Side-chain changes in a minibinder against a VOC domain-containing protein

A tryptophan lies amid the aromatic-rich strands that form the binding site on the target, a VOC domain-containing protein from Actinomycetota. A 67-residue minibinder meets this surface mainly through its second and third helices. All structures and binding effects described here are computed predictions, not experimental findings.

Target: MEIKGIVWVGTATDRYDEAVAFFRDVLGLDVFHESPNLTVLRTGSGEWVEVFGPGHEHFGEFDRGPVVEFLVDDVPAARAELEARGVAFLHEDHSWNGYTWAHFRGPDGNIYGITSGPYRGGEAA

Starting binder: GSFDWSEFKDNPKEAQRLRNIMLKHNIELTGSERNLLARHSPKDALAILGTIIRRKLEEQRRRREGQ

Computed backbone of the complex, before any changes:
Amino acid sequence: MEIKGIVWVGTATDRYDEAVAFFRDVLGLDVFHESPNLTVLRTGSGEWVEVFGPGHEHFGEFDRGPVVEFLVDDVPAARAELEARGVAFLHEDHSWNGYTWAHFRGPDGNIYGITSGPYRGGEAA
Amino acid sequence: GSFDWSEFKDNPKEAQRLRNIMLKHNIELTGSERNLLARHSPKDALAILGTIIRRKLEEQRRRREGQ
């Protein structure tokens, strides 16, 4: 498999207001969308950074540190390679609207992910 | 890029409203925006889509009014 880039970063925290303020005010990220316990921020080059607070459905899912998702061509194939190398996946592959993703724990205990879909191929750059 | 609107089964009226706005105003999603929507439940994705559409309509308005 080939890792083609990073397409998403997300963090779940019970220090939600502080984390949002840090990204907004210290790092200067654009607050793109806000709803209860969910803030979506955007970098200058258009990457997404999301913050999840208590009560959001992803809060319990992402129990440690920021989650980073790597772009691959084919999640099932990449998962099989990673599992053969001893990587423990946290759930079955998820799909939504033509995209597939899966999360796993790295050796540091943090959650990472792989994702596939028409993020860059066939899209105007 | 085409978008599978059937994924929004829990709020079909809002999904249809947003779809109609996108068609009327020739709004298309970027790859980055599709990426963002793809990782959310249908409820959150629909709310975020509403935000995307509102921002794009505002950009169109600003261009028409001499920016």

Every change is in the binder. Each mutant is built on and compared with the best design so far, and its changes are carried forward only where stated.

Arg34Tyr/Thr51Val replaces a helix 2 arginine lying against target Tyr99 and a helix 3 threonine hydrogen-bonded to target His33. The double mutation is predicted to compromise affinity for the target. No reliable binding mode emerges. Valine cannot make the hydrogen bond, but either change could be responsible.

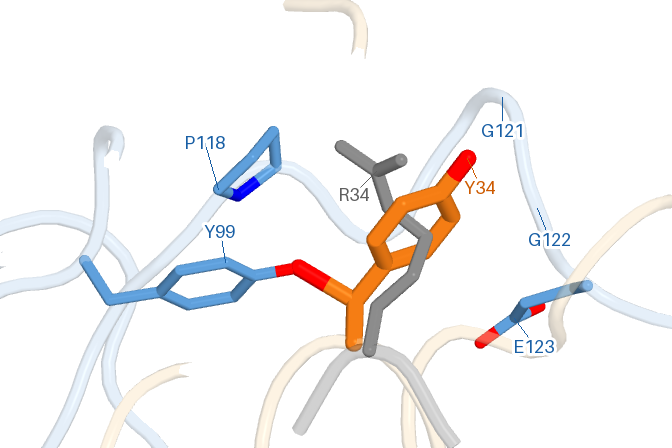
Arg34Tyr near target Tyr99 and Pro118, with the old side chain gray, the new one orange and target residues blue. Throughout, dashed lines are the polar contacts of just the one model drawn; a bond that most other predictions lack is treated as absent in the text.

Leu36Lys/Leu37Met alters helix 2, where Leu36 rests on target Phe32, Val40 and Trp48 and Leu37 grazes target Trp96. In this binder, the pair has little effect on modelled binding. Lys36 retains only Phe32, and Met37 still grazes Trp96. Binder Ser32 loses its hydrogen bonds to Trp48, but binder Arg39 gains aromatic contacts that may compensate.

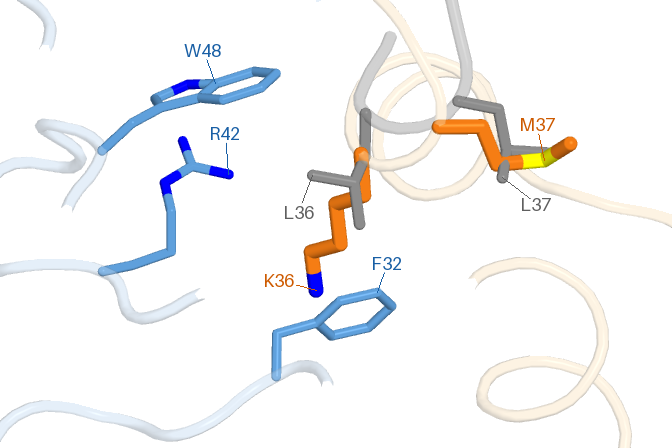
Leu36Lys/Leu37Met with target Phe32, Arg42 and Trp48.

Thr51Tyr changes only the threonine bonded to target His33. Within the binder, this change decreases predicted affinity, and the complex becomes uncertain. The ring is probably too large for a position so close to the histidine.

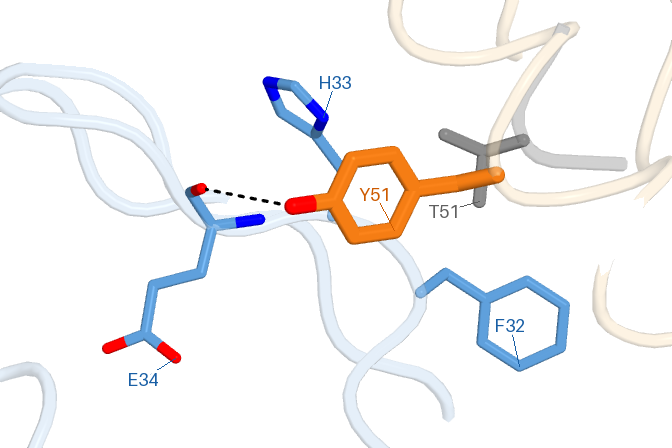
Thr51Tyr with target Phe32, His33 and Glu34.

Glu7Gln/Pro42Ala replaces a loop glutamate touching target Trp96 and a helix 3 proline with no lasting target contact. Predicted binding holds. Gln7 keeps the Trp96 contact, which appears not to need a charge, and Ala42 stays clear of the target.

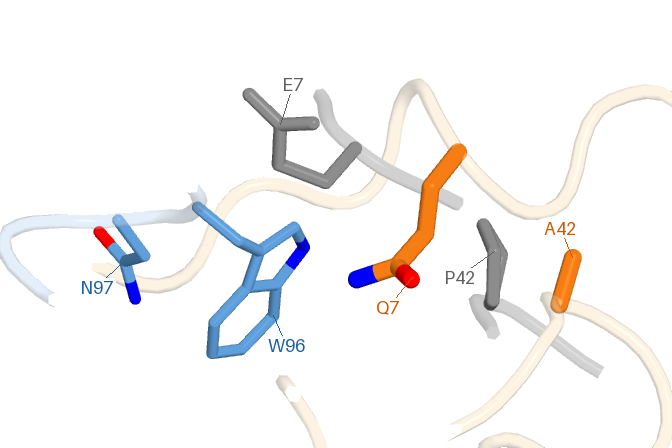
Glu7Gln/Pro42Ala with target Trp96 and Asn97.

In Glu33Lys/Arg55Leu, the original glutamate brushes target Trp48. The arginine, in helix 3, forms a salt bridge with target Asp30, hydrogen-bonds to the backbone of target Val31 and Phe32, and lies against Phe32. The double mutation compromises computed affinity and leaves no dependable placement. Leucine cannot make those polar contacts, although the charge reversal at 33 may also contribute.

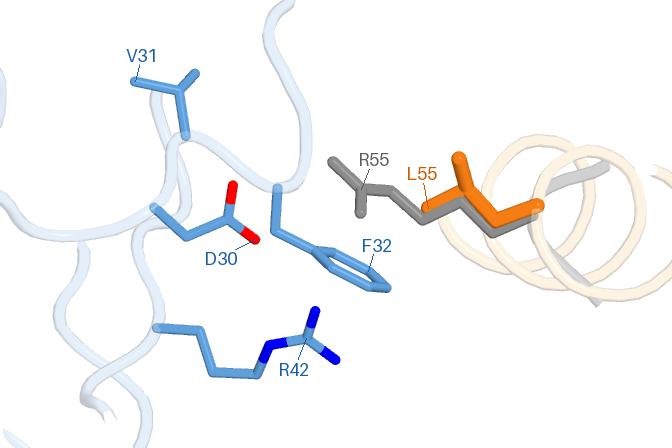
Arg55Leu with target Asp30, Val31 and Phe32.

Ser32Thr adds a methyl group to a helix 2 serine that hydrogen-bonds to target Trp48 and the backbone of target Gly46. In this binder, it reduces predicted binding, with no well-defined complex. Because the hydroxyl remains, the likely cause is crowding or the poorer fit of a branched residue in a helix.

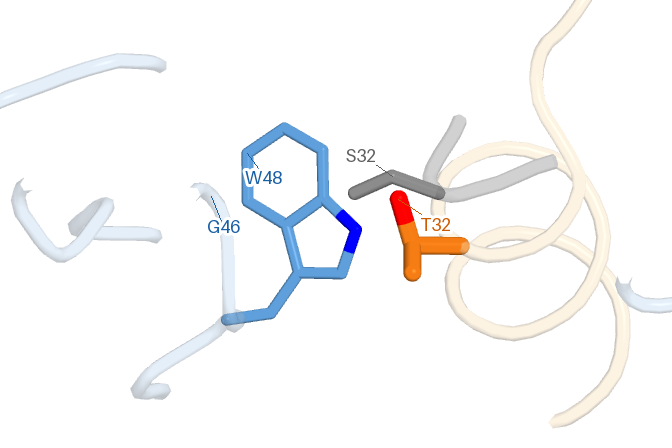
Ser32Thr with target Gly46 and Trp48.

Phe3Ile replaces a loop residue in slight contact with target Asn97. The change leaves the binder's predicted affinity about the same. Ile3 makes no persistent contact, suggesting that the ring contributes little here.

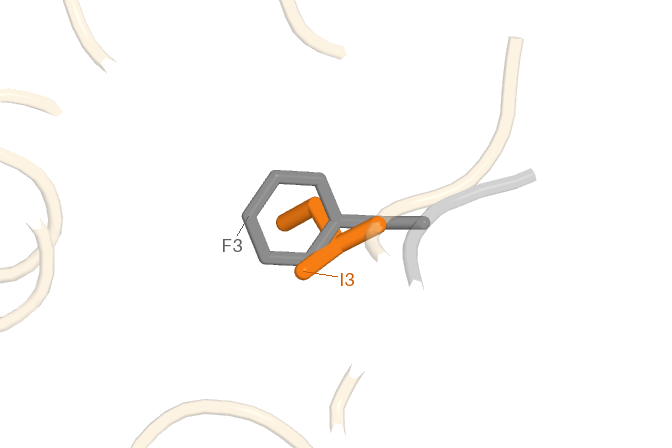
Phe3Ile, with no target residue close enough to be drawn.

Asn35Gly removes a helix 2 side chain that rests against target Tyr119. Predicted binding improves greatly, and this mutant becomes the best design so far. Gly35 only skims target Tyr99 and Tyr119, while binder Ser32 gains a backbone-to-backbone hydrogen bond with Tyr119. Glycine usually destabilizes a helix, but here it probably lets the helix settle closer to the tyrosines.

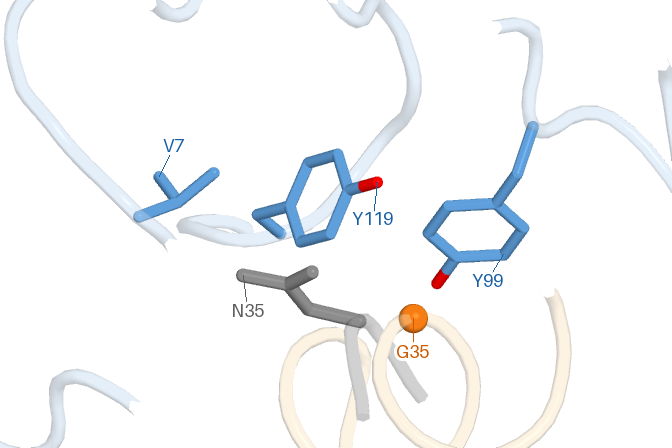
Asn35Gly with target Val7, Tyr99 and Tyr119.

Gly31Phe adds a ring to a helix 2 residue whose backbone hydrogen-bonds to target Tyr99. The mutation is predicted to compromise affinity. Phe31 keeps that bond and reaches target Pro118 and Gly121, but the Ser32 bond to Tyr119 disappears, as do contacts from binder Thr30 to target Glu123 and binder Ala38 to target Trp101. The added bulk seems to displace the helix.

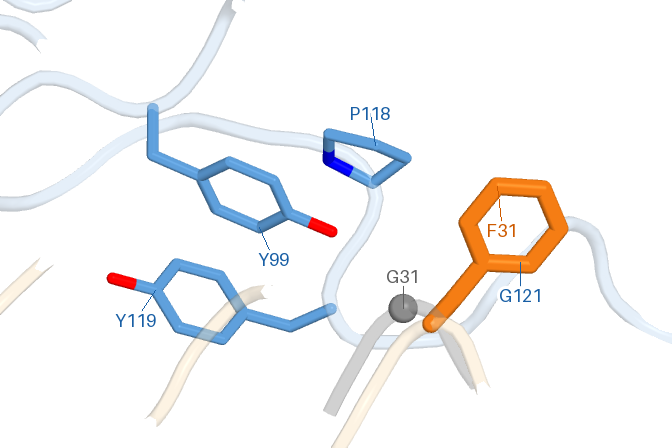
Gly31Phe with target Tyr99, Pro118, Tyr119 and Gly121.

Arg55Phe replaces the arginine that engages target Asp30 and Phe32. In this binder, it reduces modelled binding. The ring still lies against Phe32, but the salt bridge and backbone hydrogen bond are gone, and binder Glu7 and Thr30 also lose contacts. Nonpolar contact alone appears insufficient at this strand.

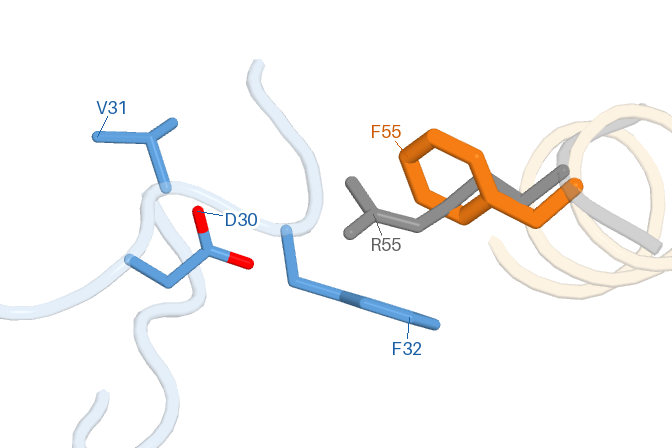
Arg55Phe with target Asp30, Val31 and Phe32.

Leu29Met changes a loop residue with no regular target contact. It does not appreciably alter the binder's computed affinity. Methionine also stays off the target, which probably explains the tolerance.

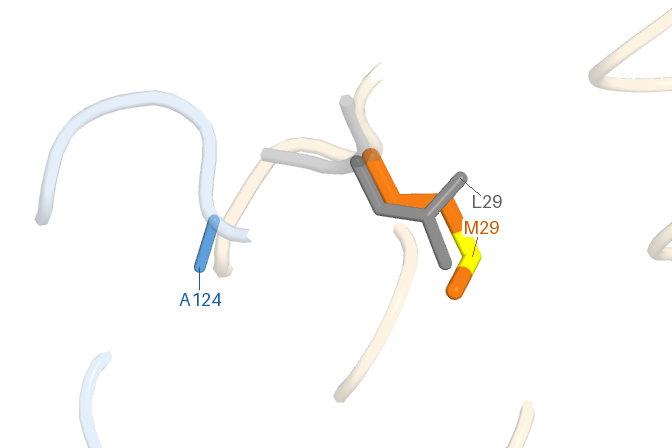
Leu29Met near target Ala124.

Gly1Val/Gly35His adds side chains at the free N-terminus and at the glycine skimming target Tyr99 and Tyr119. Predicted binding worsens sharply. Val1 remains out of contact, whereas His35 touches target Trp8 and both tyrosines and hydrogen-bonds to Tyr119. Despite gains elsewhere, binder Ser32 loses hydrogen bonds to target Trp48 and Tyr119, and binder Arg39 loses its bond to Tyr119. Histidine probably props the helix away, although it is not tested alone.

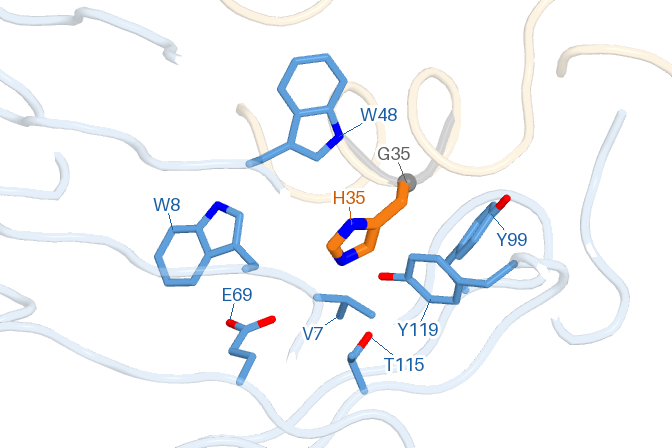
Gly35His with target Trp8, Trp48, Tyr99 and Tyr119.

Phe3Leu/Arg34Met replaces the phenylalanine, which now lies against target Trp96, and the arginine on target Tyr99. The double mutation boosts predicted affinity, and both changes join Gly35 in the best design so far. Leu3 keeps the Trp96 contact, Met34 spans target Trp96, Asn97 and Tyr99, and the backbone of binder Ser2 hydrogen-bonds to Asn97. A flexible, nonpolar methionine plausibly suits this aromatic patch, but the two contributions cannot be separated.

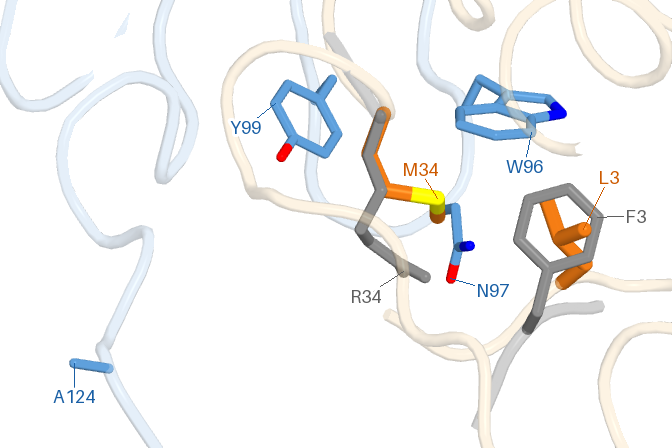
Phe3Leu/Arg34Met with target Trp96, Asn97 and Tyr99.

Ala38Ser/Ile52Val changes a helix 2 alanine nestled among target Trp96, Tyr99 and Trp101 and a helix 3 isoleucine on target Phe32. In this binder, the pair barely alters predicted binding. Ser38 stays against Trp96 and Tyr99 and hydrogen-bonds through its backbone to Trp101, while Val52 still reaches Phe32. Both replacements are probably close enough in size to fit.

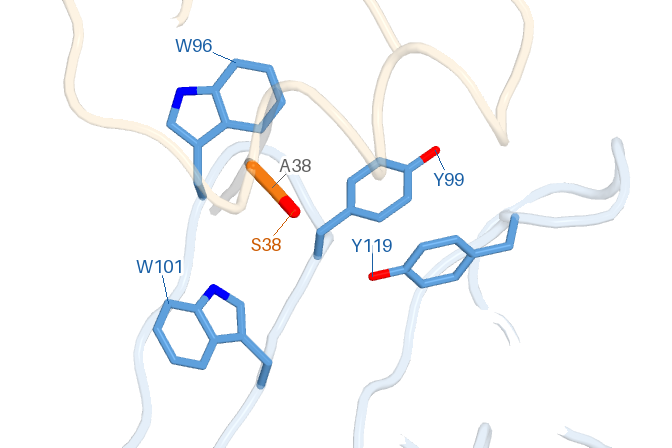
Ala38Ser with target Trp96, Tyr99 and Trp101.

Leu36Tyr/Ser41Thr enlarges the leucine seated on target Phe32, Val40, Trp48 and Glu50, along with a loop serine grazing target Glu57. Together the changes greatly decrease predicted affinity, and no convincing complex forms. Tyrosine probably overfills the leucine's pocket, though an effect of Thr41 is not excluded.

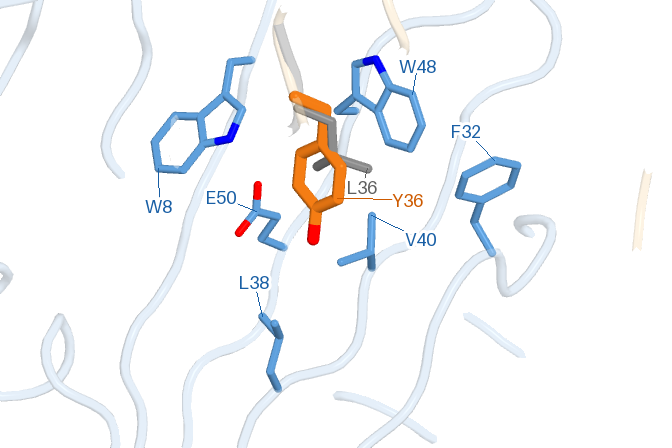
Leu36Tyr with target Phe32, Val40, Trp48 and Glu50.

Ala47Gln/Thr51Ser alters helix 3, where the alanine brushes target His33 and the threonine bonds to it and touches target Phe32. Modelled binding holds. Gln47 grazes target His33 and Ser35. Ser51 gives up Phe32, and binder Arg55 loses its bond to that residue's backbone. The His33 hydrogen bond survives, suggesting that a small hydroxyl side chain suffices at 51.

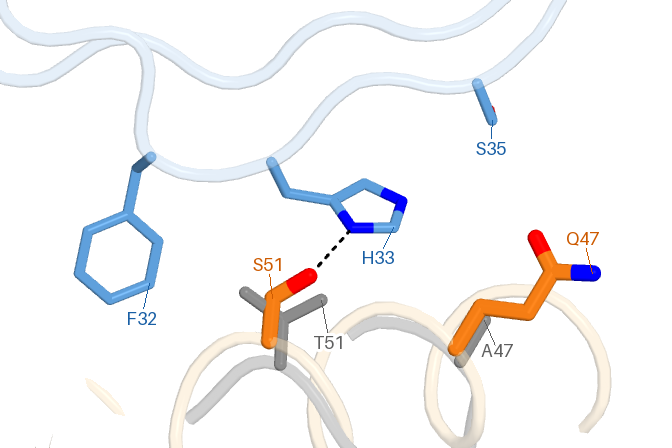
Ala47Gln/Thr51Ser with target Phe32, His33 and Ser35.

Ala47Gln next replaces only the alanine beside target His33. The mutation is predicted to spare affinity. Glutamine again makes only glancing contact with target His33 and Ser35, as expected at the rim of an interface.

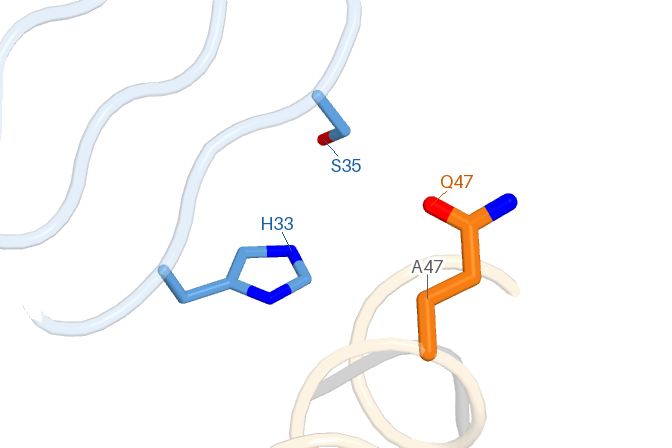
Ala47Gln with target His33 and Ser35.

Ala38Ser/Arg55His changes the alanine among the target's aromatic rings and the arginine paired with target Asp30. In this binder, the pair leaves computed binding essentially unaltered. Ser38 keeps the aromatic contacts. His55 loses the salt bridge but still touches target Phe32 and, unlike phenylalanine, hydrogen-bonds to its backbone. Some polar contact with this strand may therefore be enough.

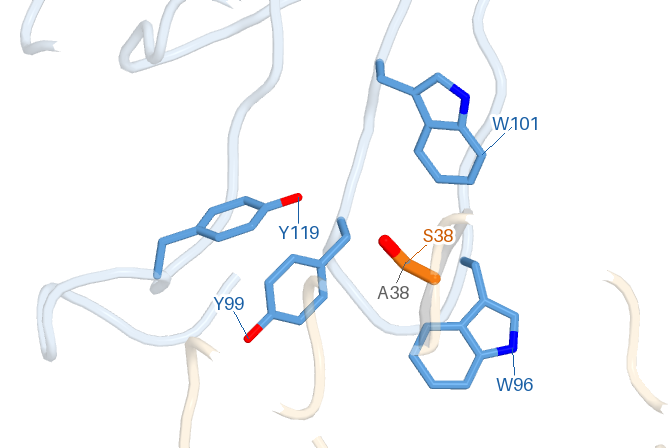
Ala38Ser with target Trp96, Tyr99 and Trp101.

Asp44Thr replaces a helix 3 aspartate that touches target Leu38, hydrogen-bonds to target His56 and sits near the like-charged target Glu57. The change makes little difference to predicted affinity. Thr44 only brushes Leu38 and Glu57, while binder Arg39 and Ser41 gain hydrogen bonds to target Thr115 and Glu57, respectively. These bonds and the relieved repulsion may offset the loss of His56.

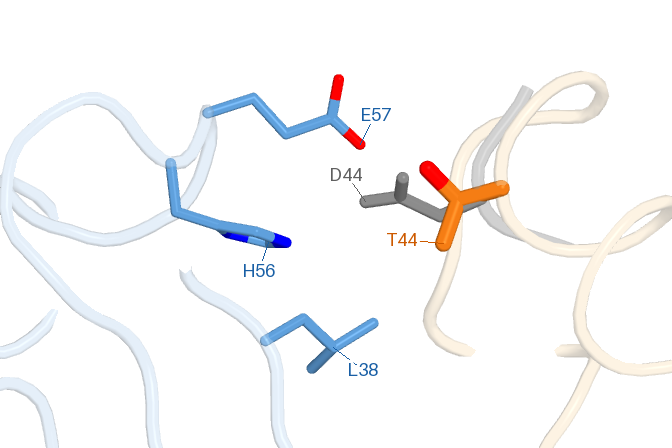
Asp44Thr with target Leu38, His56 and Glu57.

The best design overall carries Phe3Leu/Arg34Met/Asn35Gly. It has a confidently modelled interface and is predicted to bind far better than the starting binder.

Final binder: GSLDWSEFKDNPKEAQRLRNIMLKHNIELTGSEMGLLARHSPKDALAILGTIIRRKLEEQRRRREGQ

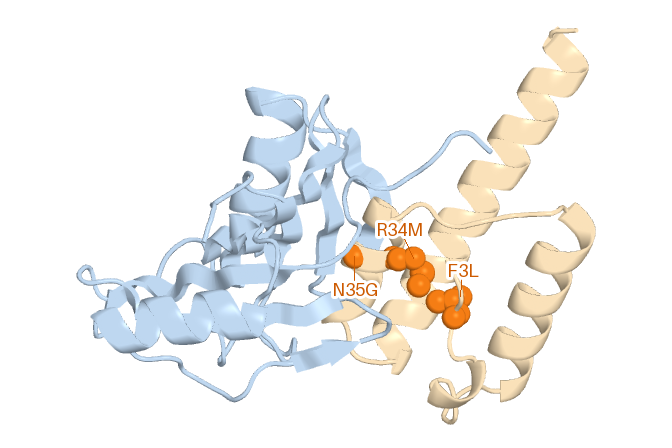
The final complex, with the target pale blue, the binder pale orange and side chains that differ from the start as orange spheres.

The predictions favor a helix 2 that lies close against the target's aromatic residues, with glycine at binder positions 31 and 35, serine at 32 beside target Trp48, and alanine or serine at 38. Leucine suits the pocket at 36, although lysine is tolerated alongside Met37. Met34 and Leu3 are favored together at target Trp96. Binder Arg39 and His40, never varied, make polar contacts with target Glu69 and Glu50, respectively.

On helix 3, the predictions favor a small hydroxyl side chain at 51 for target His33, an aliphatic residue at 52 for target Phe32, and arginine or histidine at 55. Positions 7, 29, 42, 44 and 47 accept the replacements tried. They disfavor added bulk at 31, 32 and 51, a purely nonpolar residue at 55, and probably rings at 35 and 36, even where a larger side chain adds contacts of its own.